Interviewer: The target is thioredoxin: MKIEILGTGCTKCKKTKETVEKVLKETGVEAEVVKVEDFETILNYGVMVTPALVIDGDVKLAGKVPSPEEIRKWITE

The starting antibody Fv is: VH: QVQLQQSAAELARPGASVKMSCKASGYTFTRYLMHWIKQRPGQGLEWIGYIFPYLDIIEYNQKFRDKTTLTADKSSSTAYMQLSSLTSEDSAVYYCARLKIFLWDLDYWGQGTLVTVSA VL: QAVVTQESALTTSPGETVTLTCRSSTGAIADEDDVNWVQEKPDHLFTGLIGGDNRRLPGVPARFSGSLIGDKAALTITGAQTEDEAIYFCALLVDLRFVFGGGTKLTVL

Where do they meet?

Designer: All structures and outcomes here are computed, not measured. H: and L: mark the antibody's heavy and light chains, each numbered sequentially; target residues have no prefix. The heavy chain covers a hydrophobic patch formed by helix residues F39, I42 and L43 and loop residue M48, with E40 alongside. The light chain meets C10, T11, K12, M48 and V49.

Interviewer: The first round makes H:I57V in CDR-H2 and H:W104G in CDR-H3, where the old residues touch M48 and V49 respectively. What happens?

Designer: The modelled interface improves, and this becomes the running best. H:V57 still reaches M48, while H:G104 has no lasting contact. The tryptophan seems dispensable, but neither replacement can be credited alone.

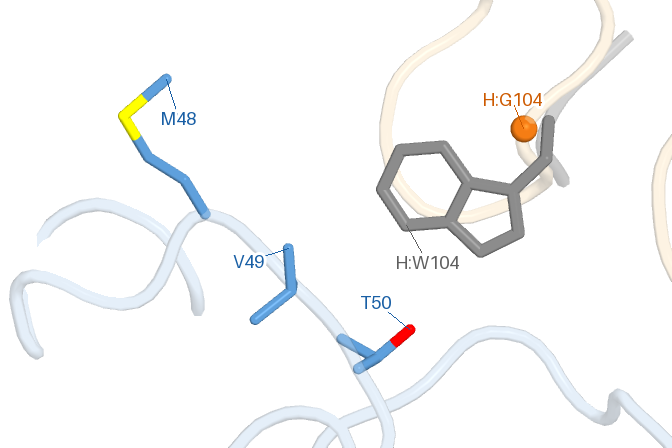
H:W104G near M48, V49 and T50, with old side chains gray, new ones orange and target residues blue. These views use one predicted model apiece and draw its polar contacts as dashes; some don't hold up in repeat predictions, and the text doesn't count them.

Interviewer: Next come H:Y54K, H:L103I and L:D34S. The tyrosine lies against F39 and L43, the leucine grazes T8, and the aspartate pairs with K12.

Designer: The set is predicted to be harmless but no better, so it is not kept. H:K54 retains the tyrosine's contacts and adds a salt bridge to E40, while L:S34 loses the one to K12. Gains and losses may cancel.

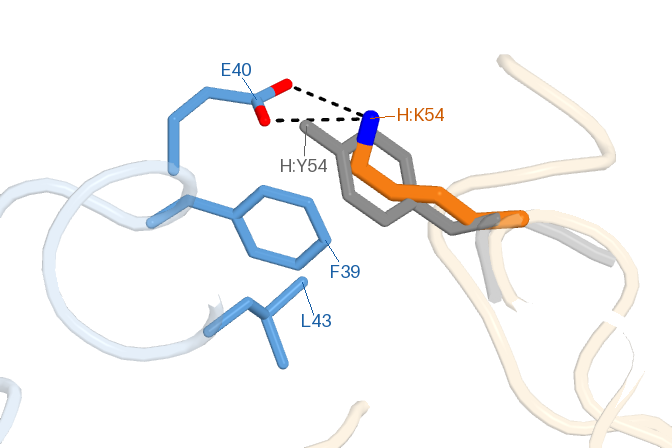
H:Y54K with F39, E40 and L43.

Interviewer: What about H:R31E in CDR-H1, which rests on F39, with L:L96H in CDR-L3, which touches M48 and V49?

Designer: They are expected to hurt. H:E31 still meets F39, and L:H96 keeps V49 and hydrogen-bonds to the M48 backbone. Placing an acid near E40, or a polar ring among hydrophobic groups, could be the cost.

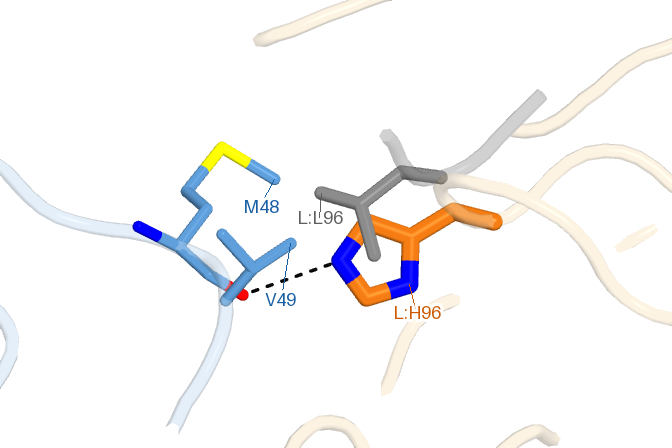
L:L96H with M48 and V49.

Interviewer: And H:F52K with L:L96I? The phenylalanine contacts F39, L43 and M48; the leucine, M48 and V49.

Designer: The pair is predicted to weaken binding greatly, and no reliable complex emerges. I suspect the charge introduced into the hydrophobic patch, though there are no contacts to check that against.

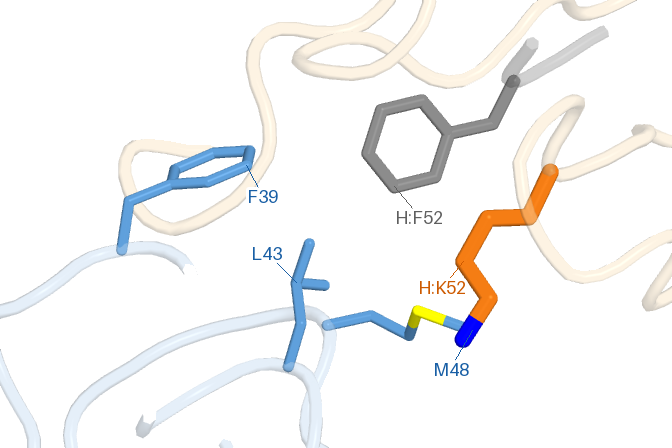
H:F52K with F39, L43 and M48.

Interviewer: Now H:Y54G removes a ring from F39 and L43, and H:F102I changes a CDR-H3 residue spanning T8, F39, I42, L43, M48 and T50.

Designer: The modelled interface deteriorates sharply. H:G54 makes no stable contact, H:I102 misses L43 and M48, and H:F52 loses F39. The smaller residues probably leave the patch poorly covered.

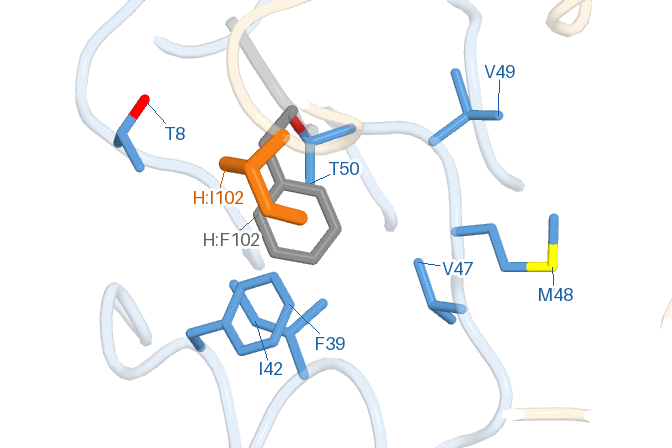
H:F102I with T8, F39, I42, M48 and T50.

Interviewer: How about H:Y54I, H:L55M and L:E32Y? The originals touch F39 and L43, M48, and K12, respectively.

Designer: They are computed to be about neutral, and the running best stands. H:I54 only brushes its partners, H:M55 shifts to L43, and L:Y32 keeps the backbone hydrogen bond to K12. L:D34 loses its salt bridge, so these surroundings appear fairly tolerant.

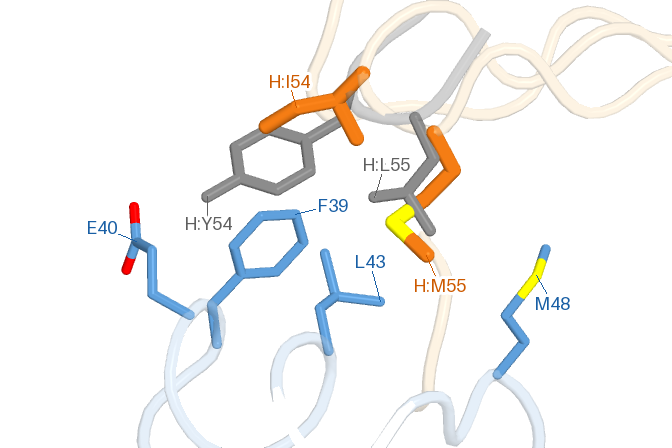
H:Y54I and H:L55M with F39, E40, L43 and M48.

Interviewer: Take H:F52Y on the hydrophobic patch, H:L103V beside T8, and L:D53P. That CDR-L2 aspartate touches C10 and hydrogen-bonds to T11.

Designer: This round is computed to be highly unfavorable. H:Y52 loses F39, H:V103 and L:P53 hold no contacts, and L:E32 loses its hydrogen bond to K12. Proline cannot reproduce the aspartate's bonds, and the added hydroxyl may fit badly.

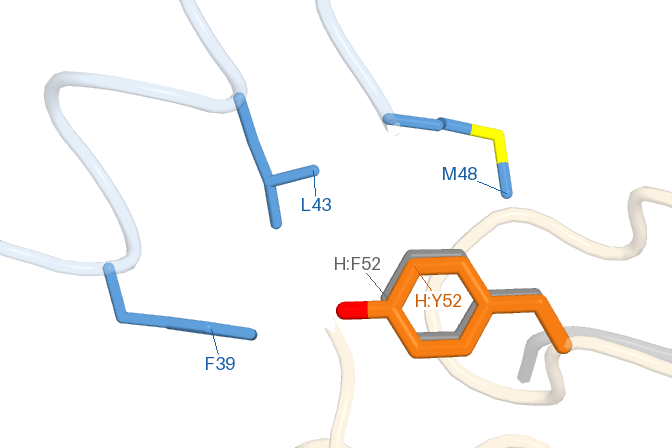
H:F52Y with F39, L43 and M48.

Interviewer: Then H:K100R and L:A30T, neither in regular contact with the target, join L:D34E in CDR-L1, opposite K12.

Designer: Together they are predicted to strengthen binding, giving a new running best. L:E34 keeps the salt bridge, and H:R100 and L:T30 remain out of contact. Nearby, L:D31 gains T11 and L:E32 gains K15. The acidic loop may sit better, though which replacement is responsible is unclear.

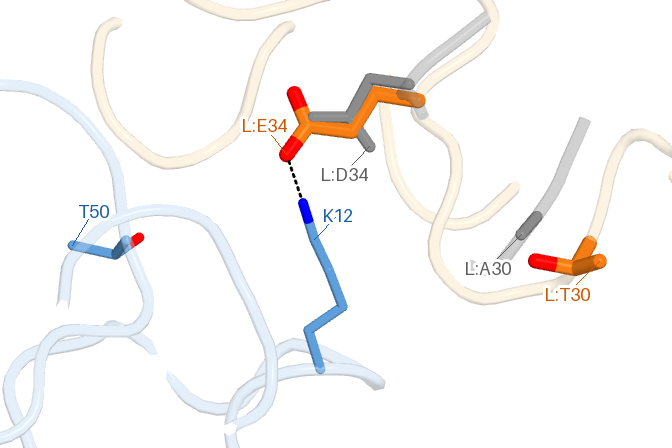
L:D34E and L:A30T with K12 and T50.

Interviewer: What of H:R31F, H:V57L and H:I101K? The arginine touches F39 and pairs with E40, the valine meets M48, and the isoleucine meets F39 and M48.

Designer: They are expected to hurt badly, and the binder has no dependable placement. A lysine on the hydrophobic patch and the removal of E40's partner are plausible causes, but remain guesses.

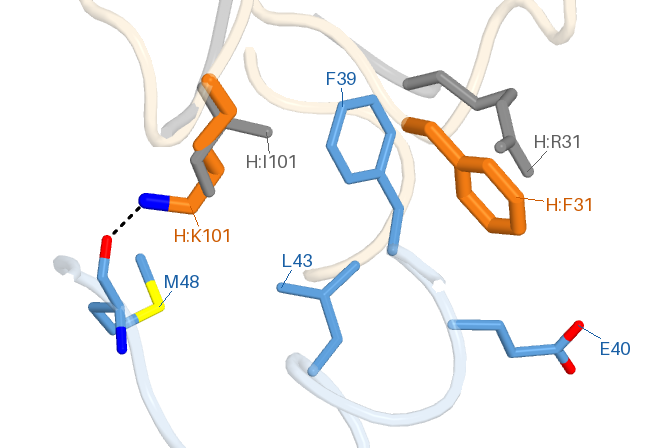
H:I101K and H:R31F with F39, E40, L43 and M48.

Interviewer: H:F102G takes the ring off F39, I42, L43, M48 and T50, while L:D95T alters a residue skimming V49. The result?

Designer: Predicted binding weakens drastically. H:G102 makes only a backbone hydrogen bond to T50, and L:T95 still skims V49. That bond is probably a poor substitute for burying a large ring.

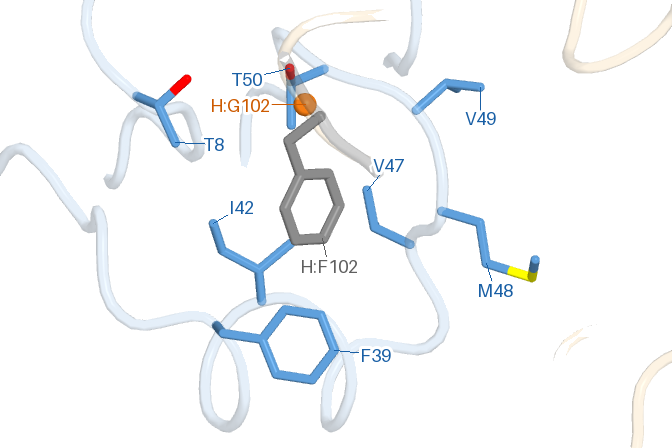
H:F102G with F39, I42, M48 and T50.

Interviewer: H:Y54K and H:L103I return, now without a light-chain replacement. The old residues sit against F39 and L43, and lightly against T8.

Designer: The modelled interface is essentially as good as before, and the pair is not adopted. H:K54 again bridges to E40 and H:I103 meets T8, but H:F52 loses F39. Lysine's long stem seems able to stand in for the ring, without net benefit.

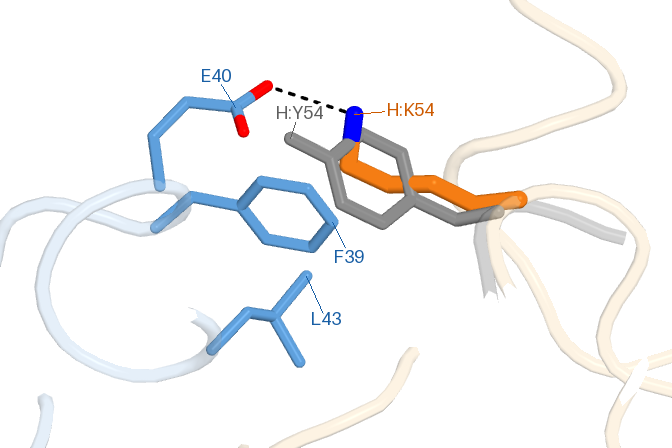
H:Y54K with F39, E40 and L43.

Interviewer: Consider H:R31F at F39 and E40, H:F102R in the hydrophobic patch, and L:D95Y beside V49.

Designer: The combination is predicted to be very harmful. H:F31 touches E40 without a salt bridge, H:R102 reaches only T8 and F39, and L:Y95 meets G63. H:F52 and H:Y54 both lose F39, suggesting that the charge unsettles the whole cluster.

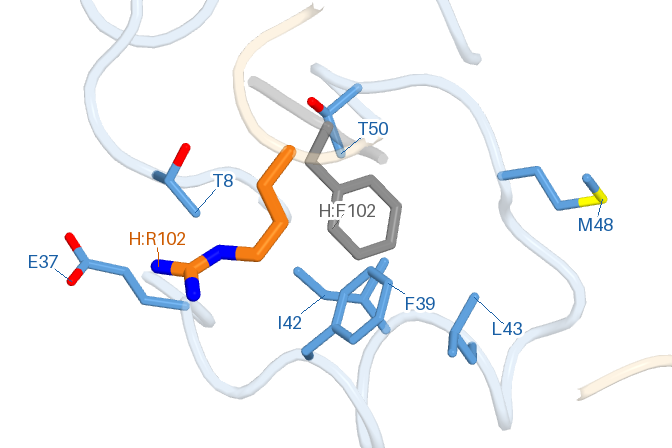
H:F102R with T8, F39, I42, L43 and M48.

Interviewer: H:R31V and L:E34L replace the salt-bridge partners of E40 and K12. How do they fare?

Designer: They are computed to be unfavorable. H:V31 keeps F39, but both bridges disappear, and L:D53 loses C10. Earlier rounds tolerate losing the K12 bridge, so the arginine, or the combined loss, may matter more.

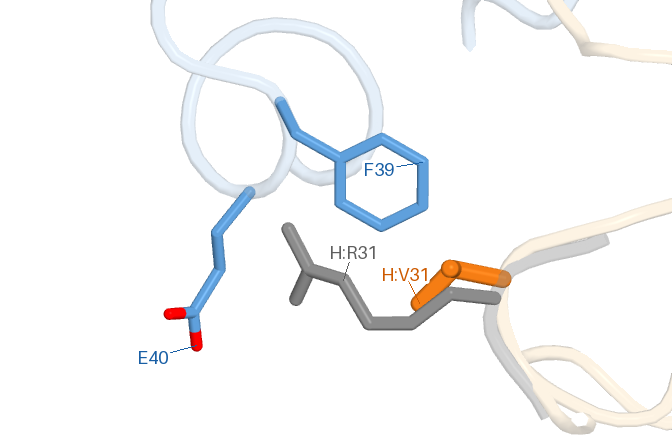
H:R31V with F39 and E40.

Interviewer: And H:R31G, H:Y50G and H:L55G? The arginine engages F39 and E40; the other two touch M48.

Designer: The modelled interface deteriorates severely. H:G31 hardly reaches F39, the other glycines let go of M48, and H:Y54 loses F39. Removing so much side-chain surface likely exposes the patch.

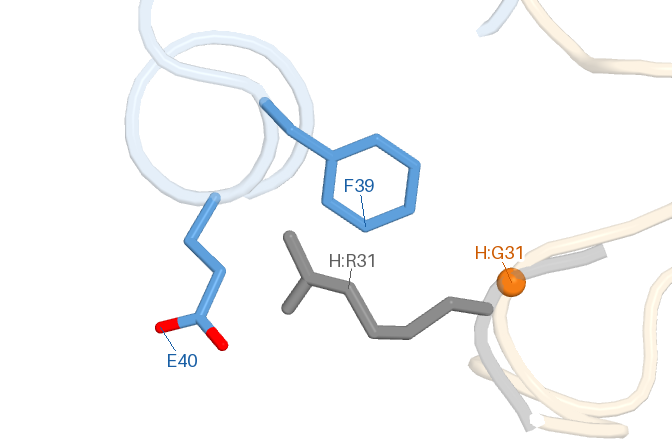
H:R31G with F39 and E40.

Interviewer: What about H:F102M on the hydrophobic patch with L:D31E, where the aspartate touches T11 and pairs with K15?

Designer: These are expected to hurt. H:M102 keeps F39, I42, L43 and T50 but misses M48. L:E31 holds K15 and drops T11, while L:E32 loses its K15 salt bridge. Methionine may mimic the ring only partly, and the longer acid may disturb its neighbor.

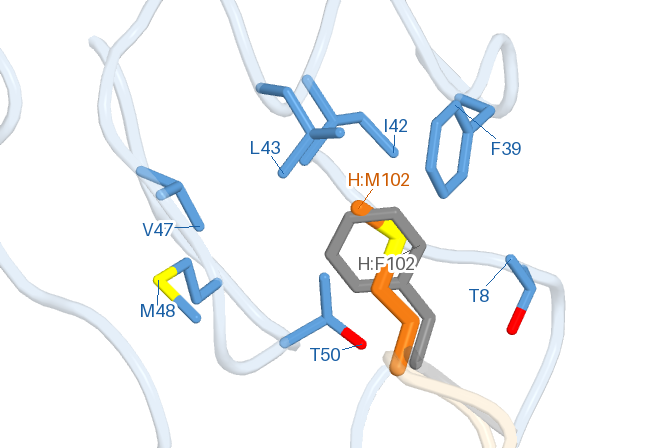
H:F102M with F39, I42, L43, M48 and T50.

Interviewer: H:F102D changes that same ring, and L:D53G changes the residue holding C10 and T11.

Designer: The predicted harm is large. H:D102 contacts only T8, L:G53 loses its hold, and H:F52 and H:Y54 slip off F39. The K12 salt bridge also goes. An acid presumably suits the patch poorly, but both chains are disrupted at once.

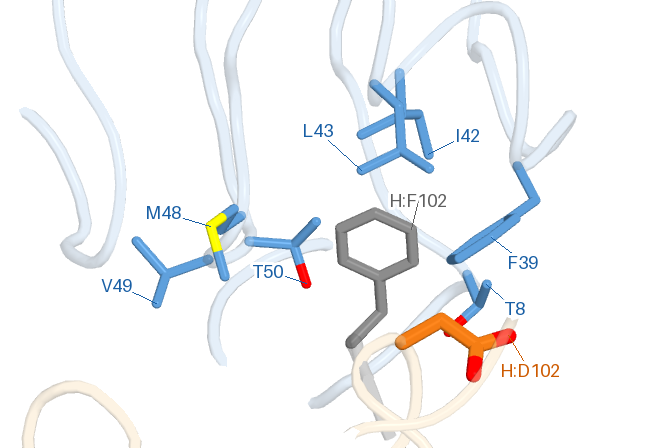
H:F102D with T8, F39, I42, L43 and M48.

Interviewer: How about H:Y50G, at M48, together with H:F52Y, at F39, L43 and M48?

Designer: The pair is computed to be strongly unfavorable. H:G50 leaves M48, and H:Y52 again misses F39. Either the lost ring or the added hydroxyl could be responsible.

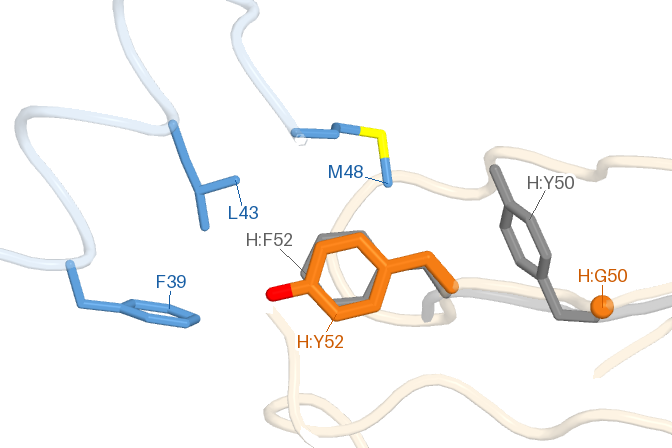
H:F52Y and H:Y50G with F39, L43 and M48.

Interviewer: Which design is best overall?

Designer: The one carrying H:I57V, H:K100R, H:W104G, L:A30T and L:D34E. Its modelled interface is confident and far better than the starting one: VH: QVQLQQSAAELARPGASVKMSCKASGYTFTRYLMHWIKQRPGQGLEWIGYIFPYLDVIEYNQKFRDKTTLTADKSSSTAYMQLSSLTSEDSAVYYCARLRIFLGDLDYWGQGTLVTVSA VL: QAVVTQESALTTSPGETVTLTCRSSTGAITDEDEVNWVQEKPDHLFTGLIGGDNRRLPGVPARFSGSLIGDKAALTITGAQTEDEAIYFCALLVDLRFVFGGGTKLTVL

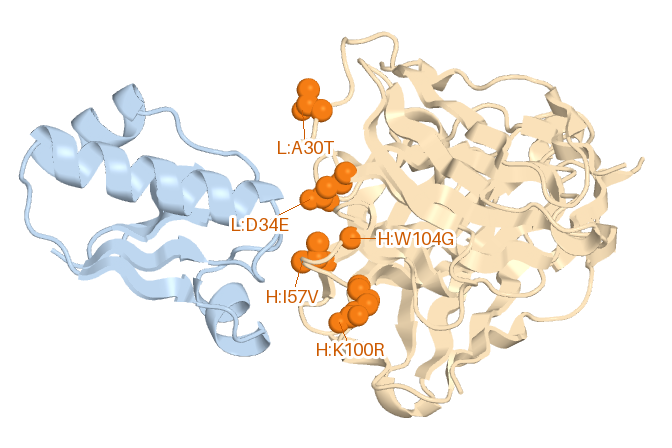
The final complex, with the target pale blue, the binder pale orange and changed side chains as orange spheres.

Interviewer: So what does this target want?

Designer: The predictions favor hydrophobic coverage of F39, I42, L43 and M48, by phenylalanines at H:102 and H:52, supported by H:Y50, H:I101 and L:L96. Around that core, they favor H:R31 opposite E40, an acidic CDR-L1 facing K12 and K15, and L:D53 hydrogen-bonding to T11. H:54 accepts lysine or isoleucine, and H:104 needs no bulk. They argue against charges, glycines or smaller side chains in the core, and against a hydroxyl at H:52. Since every round combines replacements, these single-position preferences remain inferences.